The starting design was an antibody Fv directed against an XRE family transcriptional regulator from Bacillales, possibly a single domain of that protein.

Target sequence: MPINGYPKFKSYLVEFGIRQEEVAEILGMSREKLNTILNGRRNADFSMSEIIVLADRFKWSPEDVDRIFFTQNVANMQR

Starting design: VH: EVQLVQSGAEVKKPGASVKVSCKASGYTFINSVIHWVRQAPGQGLEWMGRIIVWDGDTNYAQKFQGRVTMTRDTSISTAYMELSRLRSDDTAVYYCARSPFEYWGQGTLVTVSS VL: QSVLTQPPSVSEAPRQRVTISCSGSSSNIGRNSVHWYQQLPGKAPKLLIYYDDRRAAGVSDRFSGSKSGTSASLAISGLQSEDEADYYCAAWEGDSVYKVFGGGTKLTVL

The two are predicted to dock like this:
């Protein structure tokens, strides 16, 4: 889980013209809950099931998933 | 190619329960969110709740809290909505829809009469 | 009773333009996107406009959506008899997963 949320995912959404509200709707959560997760507030995070839902919906490769959600603090995750 | 096919019409008496099924095909069911919406005859659409298929997490409209149960069986790609303690004003067409509401089932008429 | 207010009916002549209003509050339309659904008689609703002004796949450019403040509008130009349907607006409420629909508007092409 990245310390400052998911800035790479936010950049992905902007690049492809995907609204954060669309992501929230796909996951069945409120836009404000999604925003809390994306900005890393209140220790909020995506569950693995939520990441799998997004990967299927957007047809991400495993490389995309790794880049978007898991590469930010790889050294910290390996400790 | 995405299809949501619902169970057939039902006639129920007040006080009974009804369970409507919604079979999904053409996509990976477990990776989706299913909503239930109803429409009384001559009336508008009313959101009832949703289920996250992967883990079965539910959120219900307050009006239905305590009377509705949404479940799924991932082995047959089917979502269910059960409404208990039926009364005449529960007569409606019940729809399932996949988030974000691009695909809807055909509807299931539930008639509650004495 | 519906949280989003729509006129119960509107009518207009063929080839003309009609608008259908949807009035909400700061907690729904004021902070969340508006979606529009078309329901032909005896059919399931069909997504028409999503996220205020985007047309769903296969929807004619005669349909357009807009939003201002706590109100939204669906406009239909070049009215045709096949446009006769019920039209519903919808939006999420606050930061919840609770969705609200308008009461619906019956469009008649006379």
């Amino acid at each position: 889980m990245p310390i400052n949320g998911y800035p790479k995912f936010k950049s992905y959404l902007v690049e492809f013209g995907i609204r954060q509200e669309e992501v929230a709707e796909i996951l069945g959560m409120s836009r404000e809950k999604l925003n809390t997760i994306l900005n890393g507030r209140r220790n909020a995070d995506f569950s693995m099931s939520e990441i799998i839902v997004l990967a299927d919906r957007f047809k991400w490769s495993p490389e995309d998933v790794d880049r978007i959600f898991f590469t930010q603090n790889v050294a910290n995750m390996q400790r | 190619e995405v299809q949501l096919v619902q169970s057939g019409a039902e006639v129920k008496k007040p006080g009974a329960s009804v369970k409507v099924s919604c079979k999904a095909s053409g996509y990976t069911f477990i990776n989706s969110v299913i909503h239930w919406v109803r429409q009384a005859p001559g009336q508008g659409l009313e959101w009832m709740g949703r289920i996250i298929v992967w883990d079965g997490d539910t959120n219900y409209a307050q009006k239905f809290q305590g009377r509705v149960t949404m479940t799924r069986d991932t082995s047959i790609s089917t979502a269910y909505m059960e409404l208990s303690r039926l009364r005449s004003d529960d007569t409606a067409v019940y729809y399932c829809a996949r988030s974000p509401f691009e695909y809807w089932g055909q509807g299931t008429l539930v008639t509650v009469s004495s | 009773q519906s949280v989003l207010t729509q006129p119960p009916s509107v009518s207009e002549a063929p080839r003309q333009r009609v608008t259908i209003s949807c009035s909400g509050s700061s907690s729904n339309i004021g902070r969340n996107s508006v979606h529009w659904y078309q329901q032909l008689p005896g059919k399931a609703p069909k997504l028409l406009i999503y996220y205020d002004d985007r047309r769903a796949a296969g929807v004619s450019d005669r349909f357009s959506g807009s939003k201002s403040g706590t109100s939204a509008s669906l406009a239909i130009s070049g009215l045709q008899s096949e446009d006769e349907a019920d039209y519903y607006c919808a939006a999420w409420e606050g930061d919840s997963v609770y969705k609200v629909f308008g009461g619906g508007t019956k469009l008649t092409v006379l």

Residues are numbered sequentially along each chain, not by an antibody scheme. All structures and binding outcomes are computational predictions, not measurements.

The Fv sat across the helical E25 of the target, which lay against VH P100 and VL W92 and formed a salt bridge with VL K99. On one side, VH N31 and W54 rested on the target helix bearing S49, I52 and D56. On the other, VL Y51 covered target R19, E21 and E22, while VL R31, D95 and V97 reached the target stretch from M29 to E32.

Step 1 introduced VH P100Q, for a large predicted gain in binding. The CDR-H3 proline had only rested against target E25. Glutamine lay along both E25 and I26 and hydrogen-bonded to target E22 and R57, plausibly because an amide can serve both an acid and a base. Elsewhere, VL D95 gained a backbone-to-backbone hydrogen bond with target R31, while VL R31 lost its salt bridge to target E32. The variant became the parent sequence.

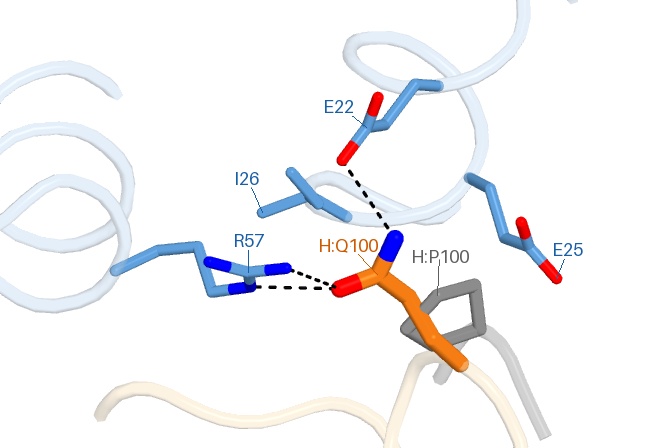
VH P100Q with target E22, E25, I26 and R57, showing the old side chain in gray, the new one in orange and target residues in blue. Only one of the repeated predictions is pictured each time, with dashes for its possible hydrogen bonds; the discussion ignores those that don't recur across predictions.

In step 2, VL R31S was predicted to impair binding severely. The CDR-L1 arginine had made a backbone hydrogen bond to target R31, despite their like charges. Serine only grazed that residue, and the backbone bond from VL D95 disappeared too. A long side chain may help hold these loops in place. The parent sequence was retained.

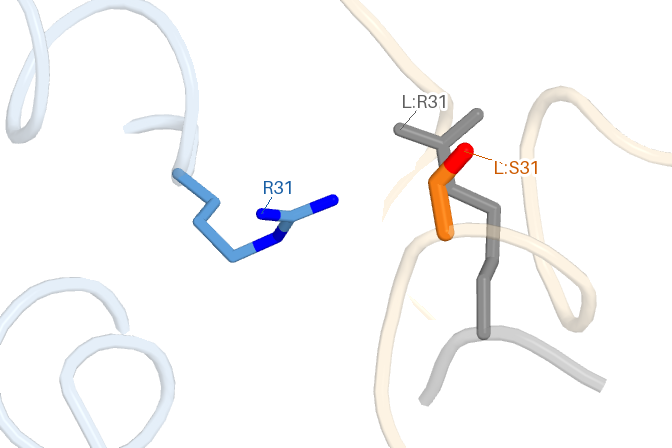
VL R31S beside target R31.

Step 3 combined VH F101Q with VL S33A/Y51F and gave a large predicted loss, with no reliable placement of the Fv. The VL substitutions removed hydroxyls from S33, which had hydrogen-bonded to target R19 and E21, and from Y51, which had bonded to target E25. VH F101 had been only marginally in contact with E25. The three effects could not be separated here, and the variant was dropped.

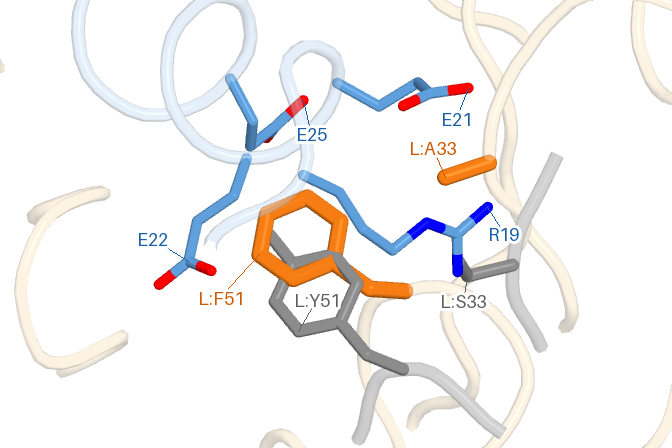
VL S33A/Y51F with target R19, E21, E22 and E25.

VH V33Q/F101R with VL S96N, in step 4, was also predicted to weaken binding greatly and was discarded. VH Q33 gained hydrogen bonds to the target backbone at E25 and I26, and VL N96 traded contact with target R31 for a bond to the M29 backbone. However, VH R101 brought positive charge near target R57, which lost its bond to VH Q100. The bonds from VH R50 to target G28 and VL D95 to target R31 also broke, apparently outweighing the additions.

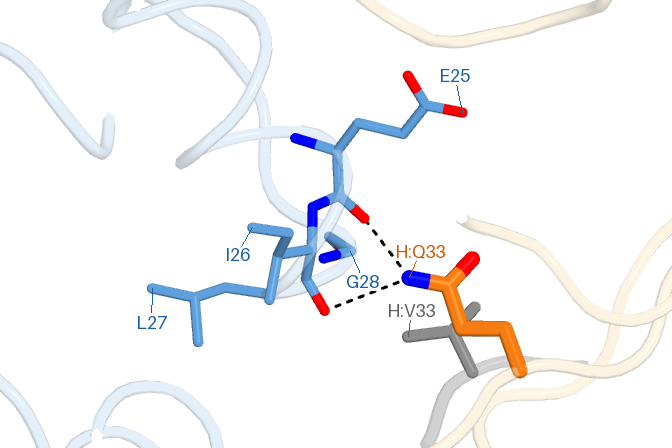
VH V33Q with target E25, I26, L27 and G28.

Step 5, VL S33D/H35E/G94D, produced a large predicted loss and was rejected. No dependable complex emerged. VL S33 had bonded to target E21 and VL H35 lay at its edge, so carboxylates at these positions may have been repelled. VL G94 had only brushed target R31.

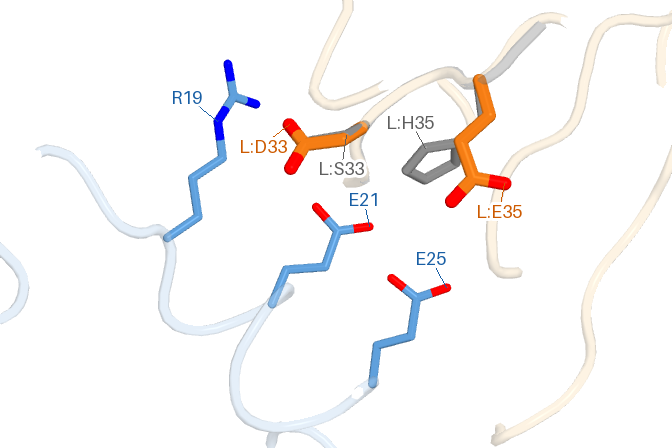
VL S33D/H35E laid onto the parent's pose, with target R19, E21 and E25.

Step 6 tested VH F101Q alone, and predicted binding fell sharply. The Fv could not be placed reliably, so this substitution was enough to account for step 3. The faint contact of the phenylalanine with target E25 does not explain the result; its ring may instead support CDR-H3 or the pairing of VH with VL. F101 was kept.

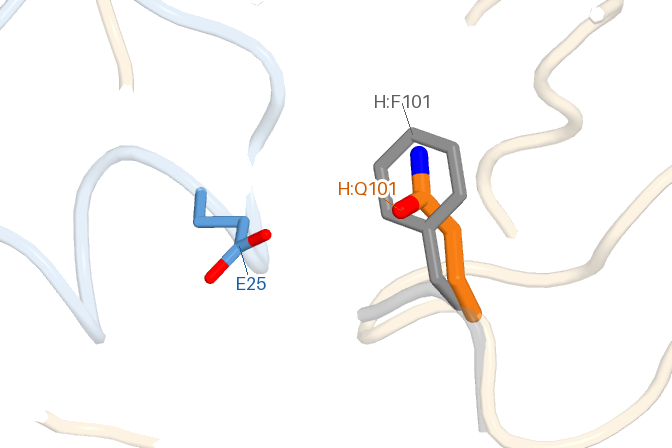
VH F101Q laid onto the parent's pose, beside target E25.

With VL S33G in step 7, predicted binding was essentially unchanged. The hydrogen bonds to target R19 and E21 vanished and the Fv shifted, leaving glycine at the fringe of target R31. VH N31 gained a bond to target D56 and VH V33 met target L27, while VH R50 and I52 left target G28. New contacts seemingly offset the old, making the serine dispensable in this pose. The parent sequence stayed in place.

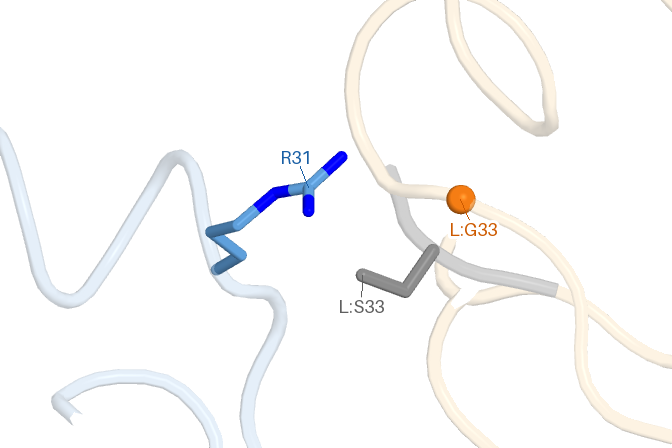
VL S33G near target R31, with the old binder laid onto the new pose.

Step 8 paired VH Q100E with VL S33E/G94R, for a large predicted loss. The binding mode became uncertain and the variant was set aside. Glutamates replaced hydrogen-bond partners of target E22 and E21, so repulsion from that acidic helix is a plausible cause, although the bulky arginine at VL 94 could have contributed.

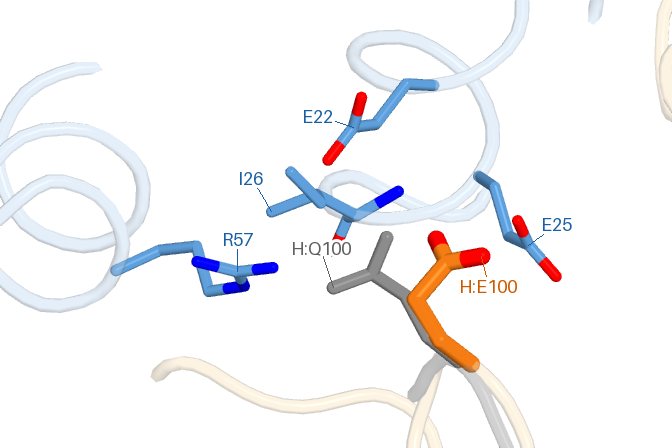
VH Q100E laid onto the parent's pose, with target E22, E25, I26 and R57.

In step 9, VH W54I/Q100L with VL W92R was predicted to improve binding. VH I54 kept contact with target S49 and added V53. VH L100 gave up the hydrogen bonds to target E22 and R57 but lay against E22 and E25, showing that those bonds were not essential. VL R92 exchanged the tryptophan's contacts with target E25 for a bond to the M29 backbone and contact with R31. VH N31 also bonded to target D56. No single substitution could be credited, and all three entered the parent sequence.

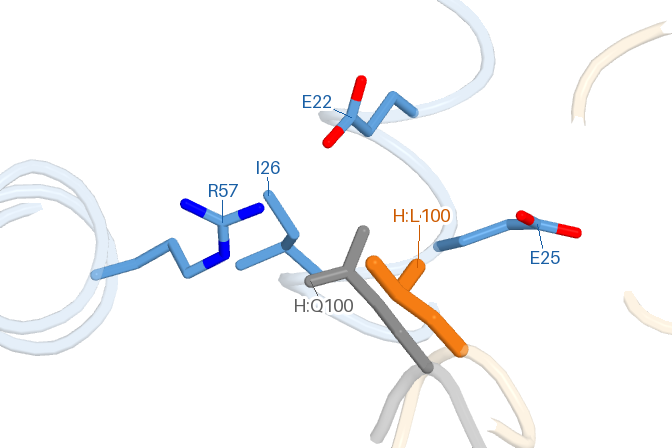
VH Q100L with target E22, E25, I26 and R57.

A predicted loss followed in step 10 from VH R50Y with VL D52E/R92L. VH Y50 preserved the bond to the target G28 backbone, and VL E52 preserved the salt bridge to target R19. VL L92, whose side chain cannot hydrogen-bond, left target M29 and R31 for E21, and the VL D95 bond to target R31 was lost. This loosening of CDR-L3 may explain the decline. None of the substitutions was kept.

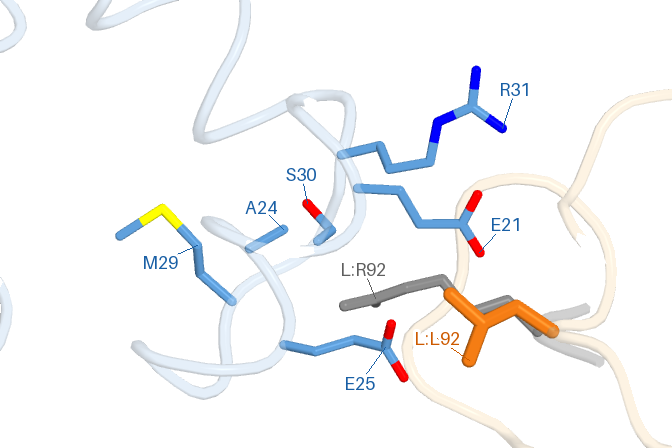
VL R92L with target E21, A24, E25, M29, S30 and R31.

Step 11, VH I54L/S99H/L100E, was predicted to impair binding and was not carried forward. VH H99 turned a marginal contact into a bond to the target I26 backbone. VH E100 formed a salt bridge with target R57 but sat close to the like-charged E22. Meanwhile, VH L54 no longer reached target V53, and VH N31 lost target D56. Repulsion and reduced coverage of that helix may both have mattered.

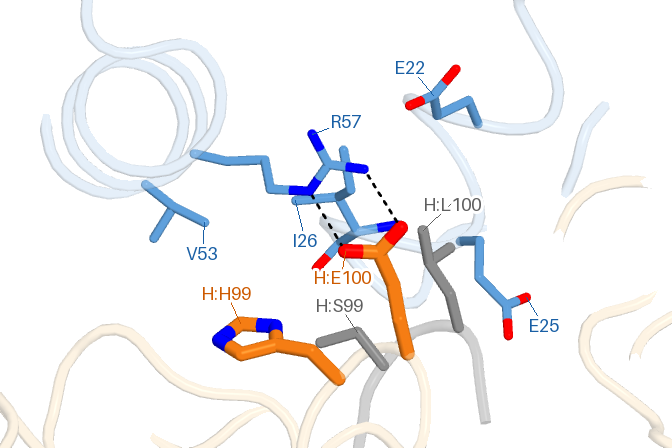
VH S99H/L100E with target E22, E25, I26, V53 and R57.

VH S99A with VL Y51L/S96M gave a large predicted loss in step 12 and was discarded. No trustworthy arrangement was found. Both serines had been peripheral, whereas VL Y51 had spanned target R19, E21, E22 and E25, hydrogen-bonding to R19 and E25. Leucine lacks its flat ring and hydroxyl, making this the likeliest, though unisolated, cause.

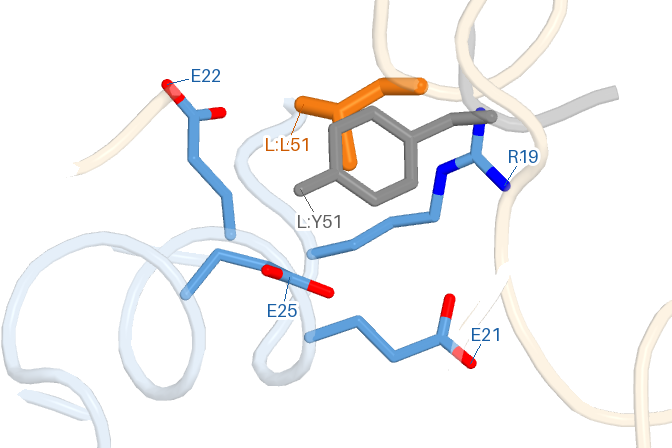
VL Y51L with target R19, E21, E22 and E25.

Step 13 introduced VH I52P with VL D95W/V97T, which was predicted to impair binding greatly. The Fv had no well-defined position, and the parent sequence stood. VH I52 had covered target G28, VL D95 had engaged target R31 and E32, and VL V97 had rested on target M29 and S30. Proline, a bulky ring and a polar replacement for valine could each have disturbed the fit along this stretch.

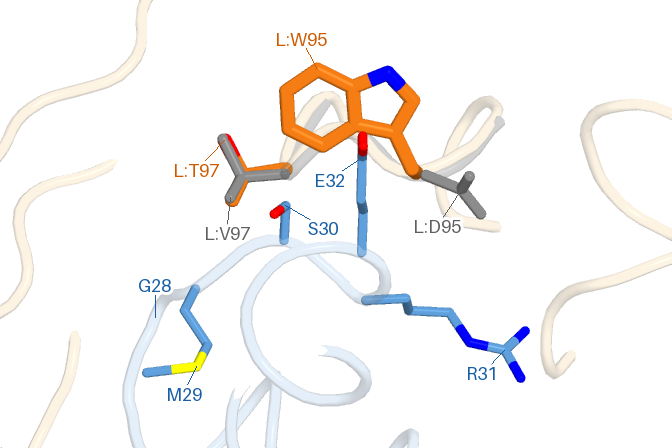
VL D95W/V97T laid onto the parent's pose, with target G28 through E32.

For VL S33A/D95Y/S96V in step 14, the predicted loss was large and the variant was rejected. Again the complex could not be modelled with confidence. Alanine removed the VL S33 hydroxyl near target R19 and E21, although glycine had been tolerated there, and VL S96 had scarcely reached target S30. As in step 13, an aromatic residue at VL 95 may have disrupted the backbone pairing with target R31.

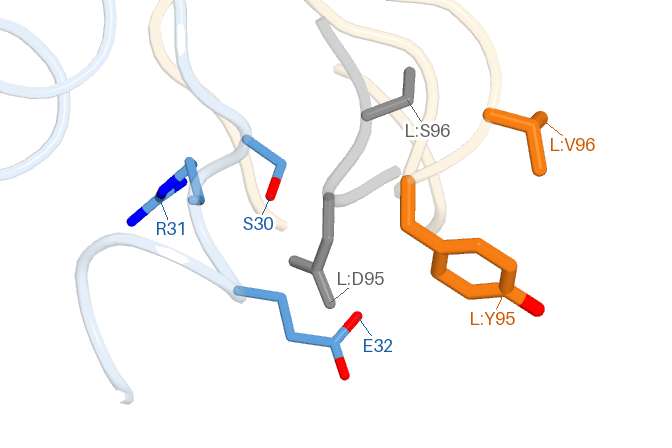
VL D95Y/S96V laid onto the parent's pose, with target S30, R31 and E32.

Step 15 combined VH N31G/L100F with VL R54E, and predicted binding dropped steeply. VH G31 lost target D56 and most contact with V53, while VH F100 added target I26. VL E54 replaced a repulsion from target R19 with a salt bridge, but surrendered the arginine's salt bridge to E22 and bond to the G17 backbone. VL S33 and Y51 also lost hydrogen bonds to target R19, suggesting that the new ion pair came at the expense of a wider network. The parent sequence was unchanged.

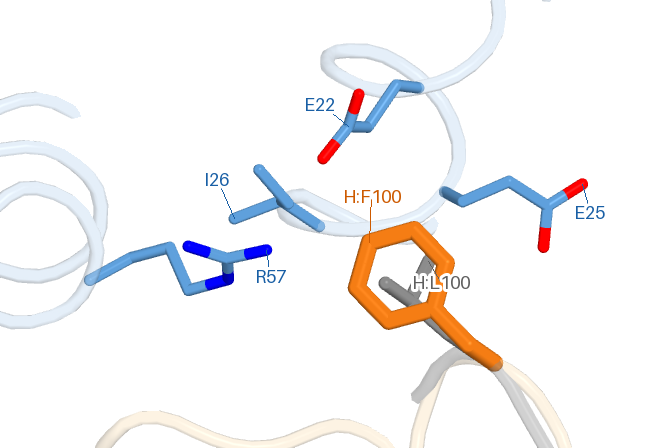
VH L100F with target E22, E25, I26 and R57.

In step 16, VH N31Y/I54W with VL R31K yielded a predicted gain. VH Y31 gave up the hydrogen bond to target D56 but spread across I52, V53 and D56. The restored VH W54 added target L27 and E50 to the isoleucine's contacts with S49 and V53. VL K31 retained the backbone bond to target R31. Broader aromatic coverage of a partly hydrophobic surface plausibly helped, although the substitutions were not separated. This variant became the parent sequence.

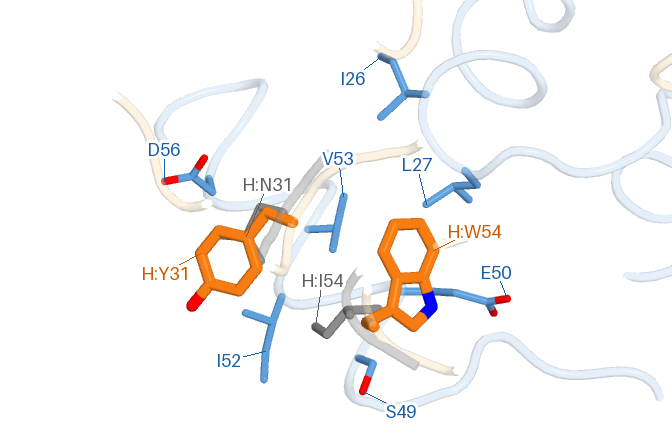
VH N31Y/I54W with target I26, L27, S49, E50, I52, V53 and D56.

Step 17, VH W54Y with VL N32D/R92Q, was predicted to impair binding severely and was dropped. VH Y54 hydrogen-bonded to target S49 but lost L27, E50 and V53. VL D32 converted a hydrogen bond with target R31 into a salt bridge, yet lay near the like-charged E21. VL Q92 lost the M29 backbone bond and the salt bridge that arginine had by then formed with target E25. The added polar contacts apparently did not compensate.

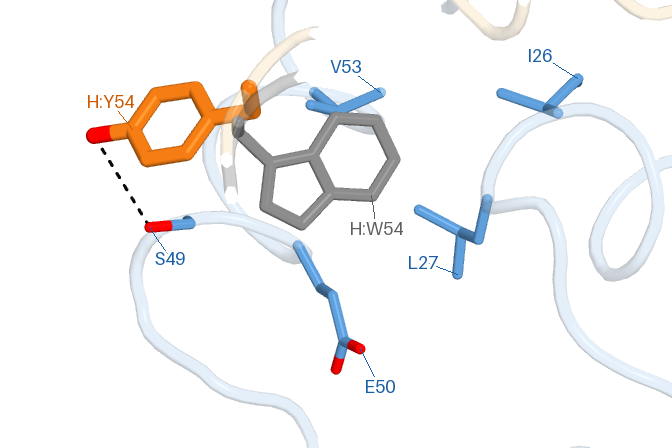
VH W54Y with target I26, L27, S49, E50 and V53.

VH V33A/L100I with VL R92L led to a large predicted loss in step 18. VH A33 drew back from target G28, and VH I100 kept target E25 but lost I26. VL L92 lay against target E21 and E25 without the arginine's salt bridge or M29 backbone bond. Weaker packing and lost polar contacts probably combined, and the parent sequence was retained.

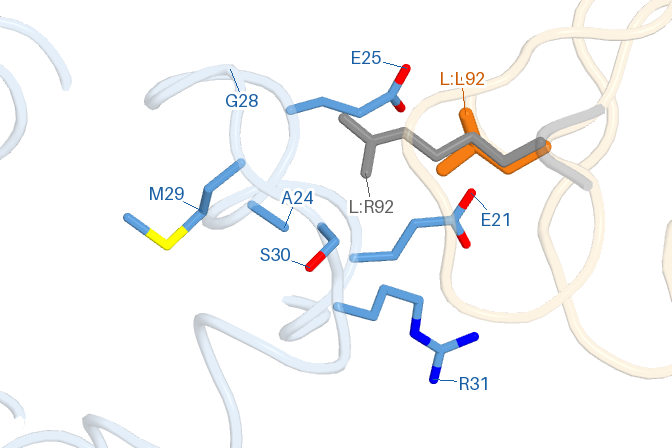
VL R92L with target E21, A24, E25 and G28 through R31.

The best design was that of step 16, with a confidently modelled interface and a large predicted gain over the start. Its net substitutions were VH N31Y/P100L and VL R31K/W92R.

Final design: VH: EVQLVQSGAEVKKPGASVKVSCKASGYTFIYSVIHWVRQAPGQGLEWMGRIIVWDGDTNYAQKFQGRVTMTRDTSISTAYMELSRLRSDDTAVYYCARSLFEYWGQGTLVTVSS VL: QSVLTQPPSVSEAPRQRVTISCSGSSSNIGKNSVHWYQQLPGKAPKLLIYYDDRRAAGVSDRFSGSKSGTSASLAISGLQSEDEADYYCAAREGDSVYKVFGGGTKLTVL

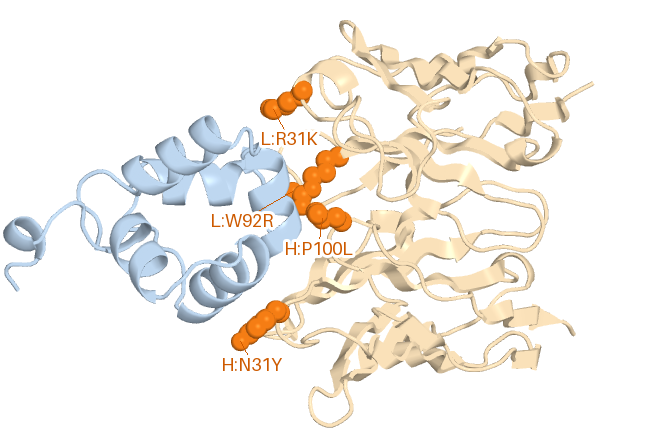
The final complex, with the target in pale blue, the binder in pale orange and side chains that differ from the start as orange spheres.

The predictions favored a binder that surrounded target E25 with positive charge from VL R92 and K99, a tyrosine at VL 51, and glutamine or leucine at VH 100. VL D52 and R54 supplied complementary charges for target R19 and E22. The target surface from S49 to D56 suited large aromatics, tyrosine at VH 31 and tryptophan at VH 54. The target stretch from G28 to R31 was held by hydrogen bonds from VH R50 and VL N32, R92 and D95, with nonpolar cover from VH V33 and I52 and VL V97. Single substitutions supported keeping phenylalanine at VH 101 and a long side chain, such as arginine, at VL 31.

The predictions disfavored acidic residues near target E21 and E22, aromatics at VL 95, replacement of VL Y51, and leucine or glutamine at VL 92, although each of these was tested only in combination. New hydrogen bonds or salt bridges generally brought no predicted benefit when established contacts were lost alongside them.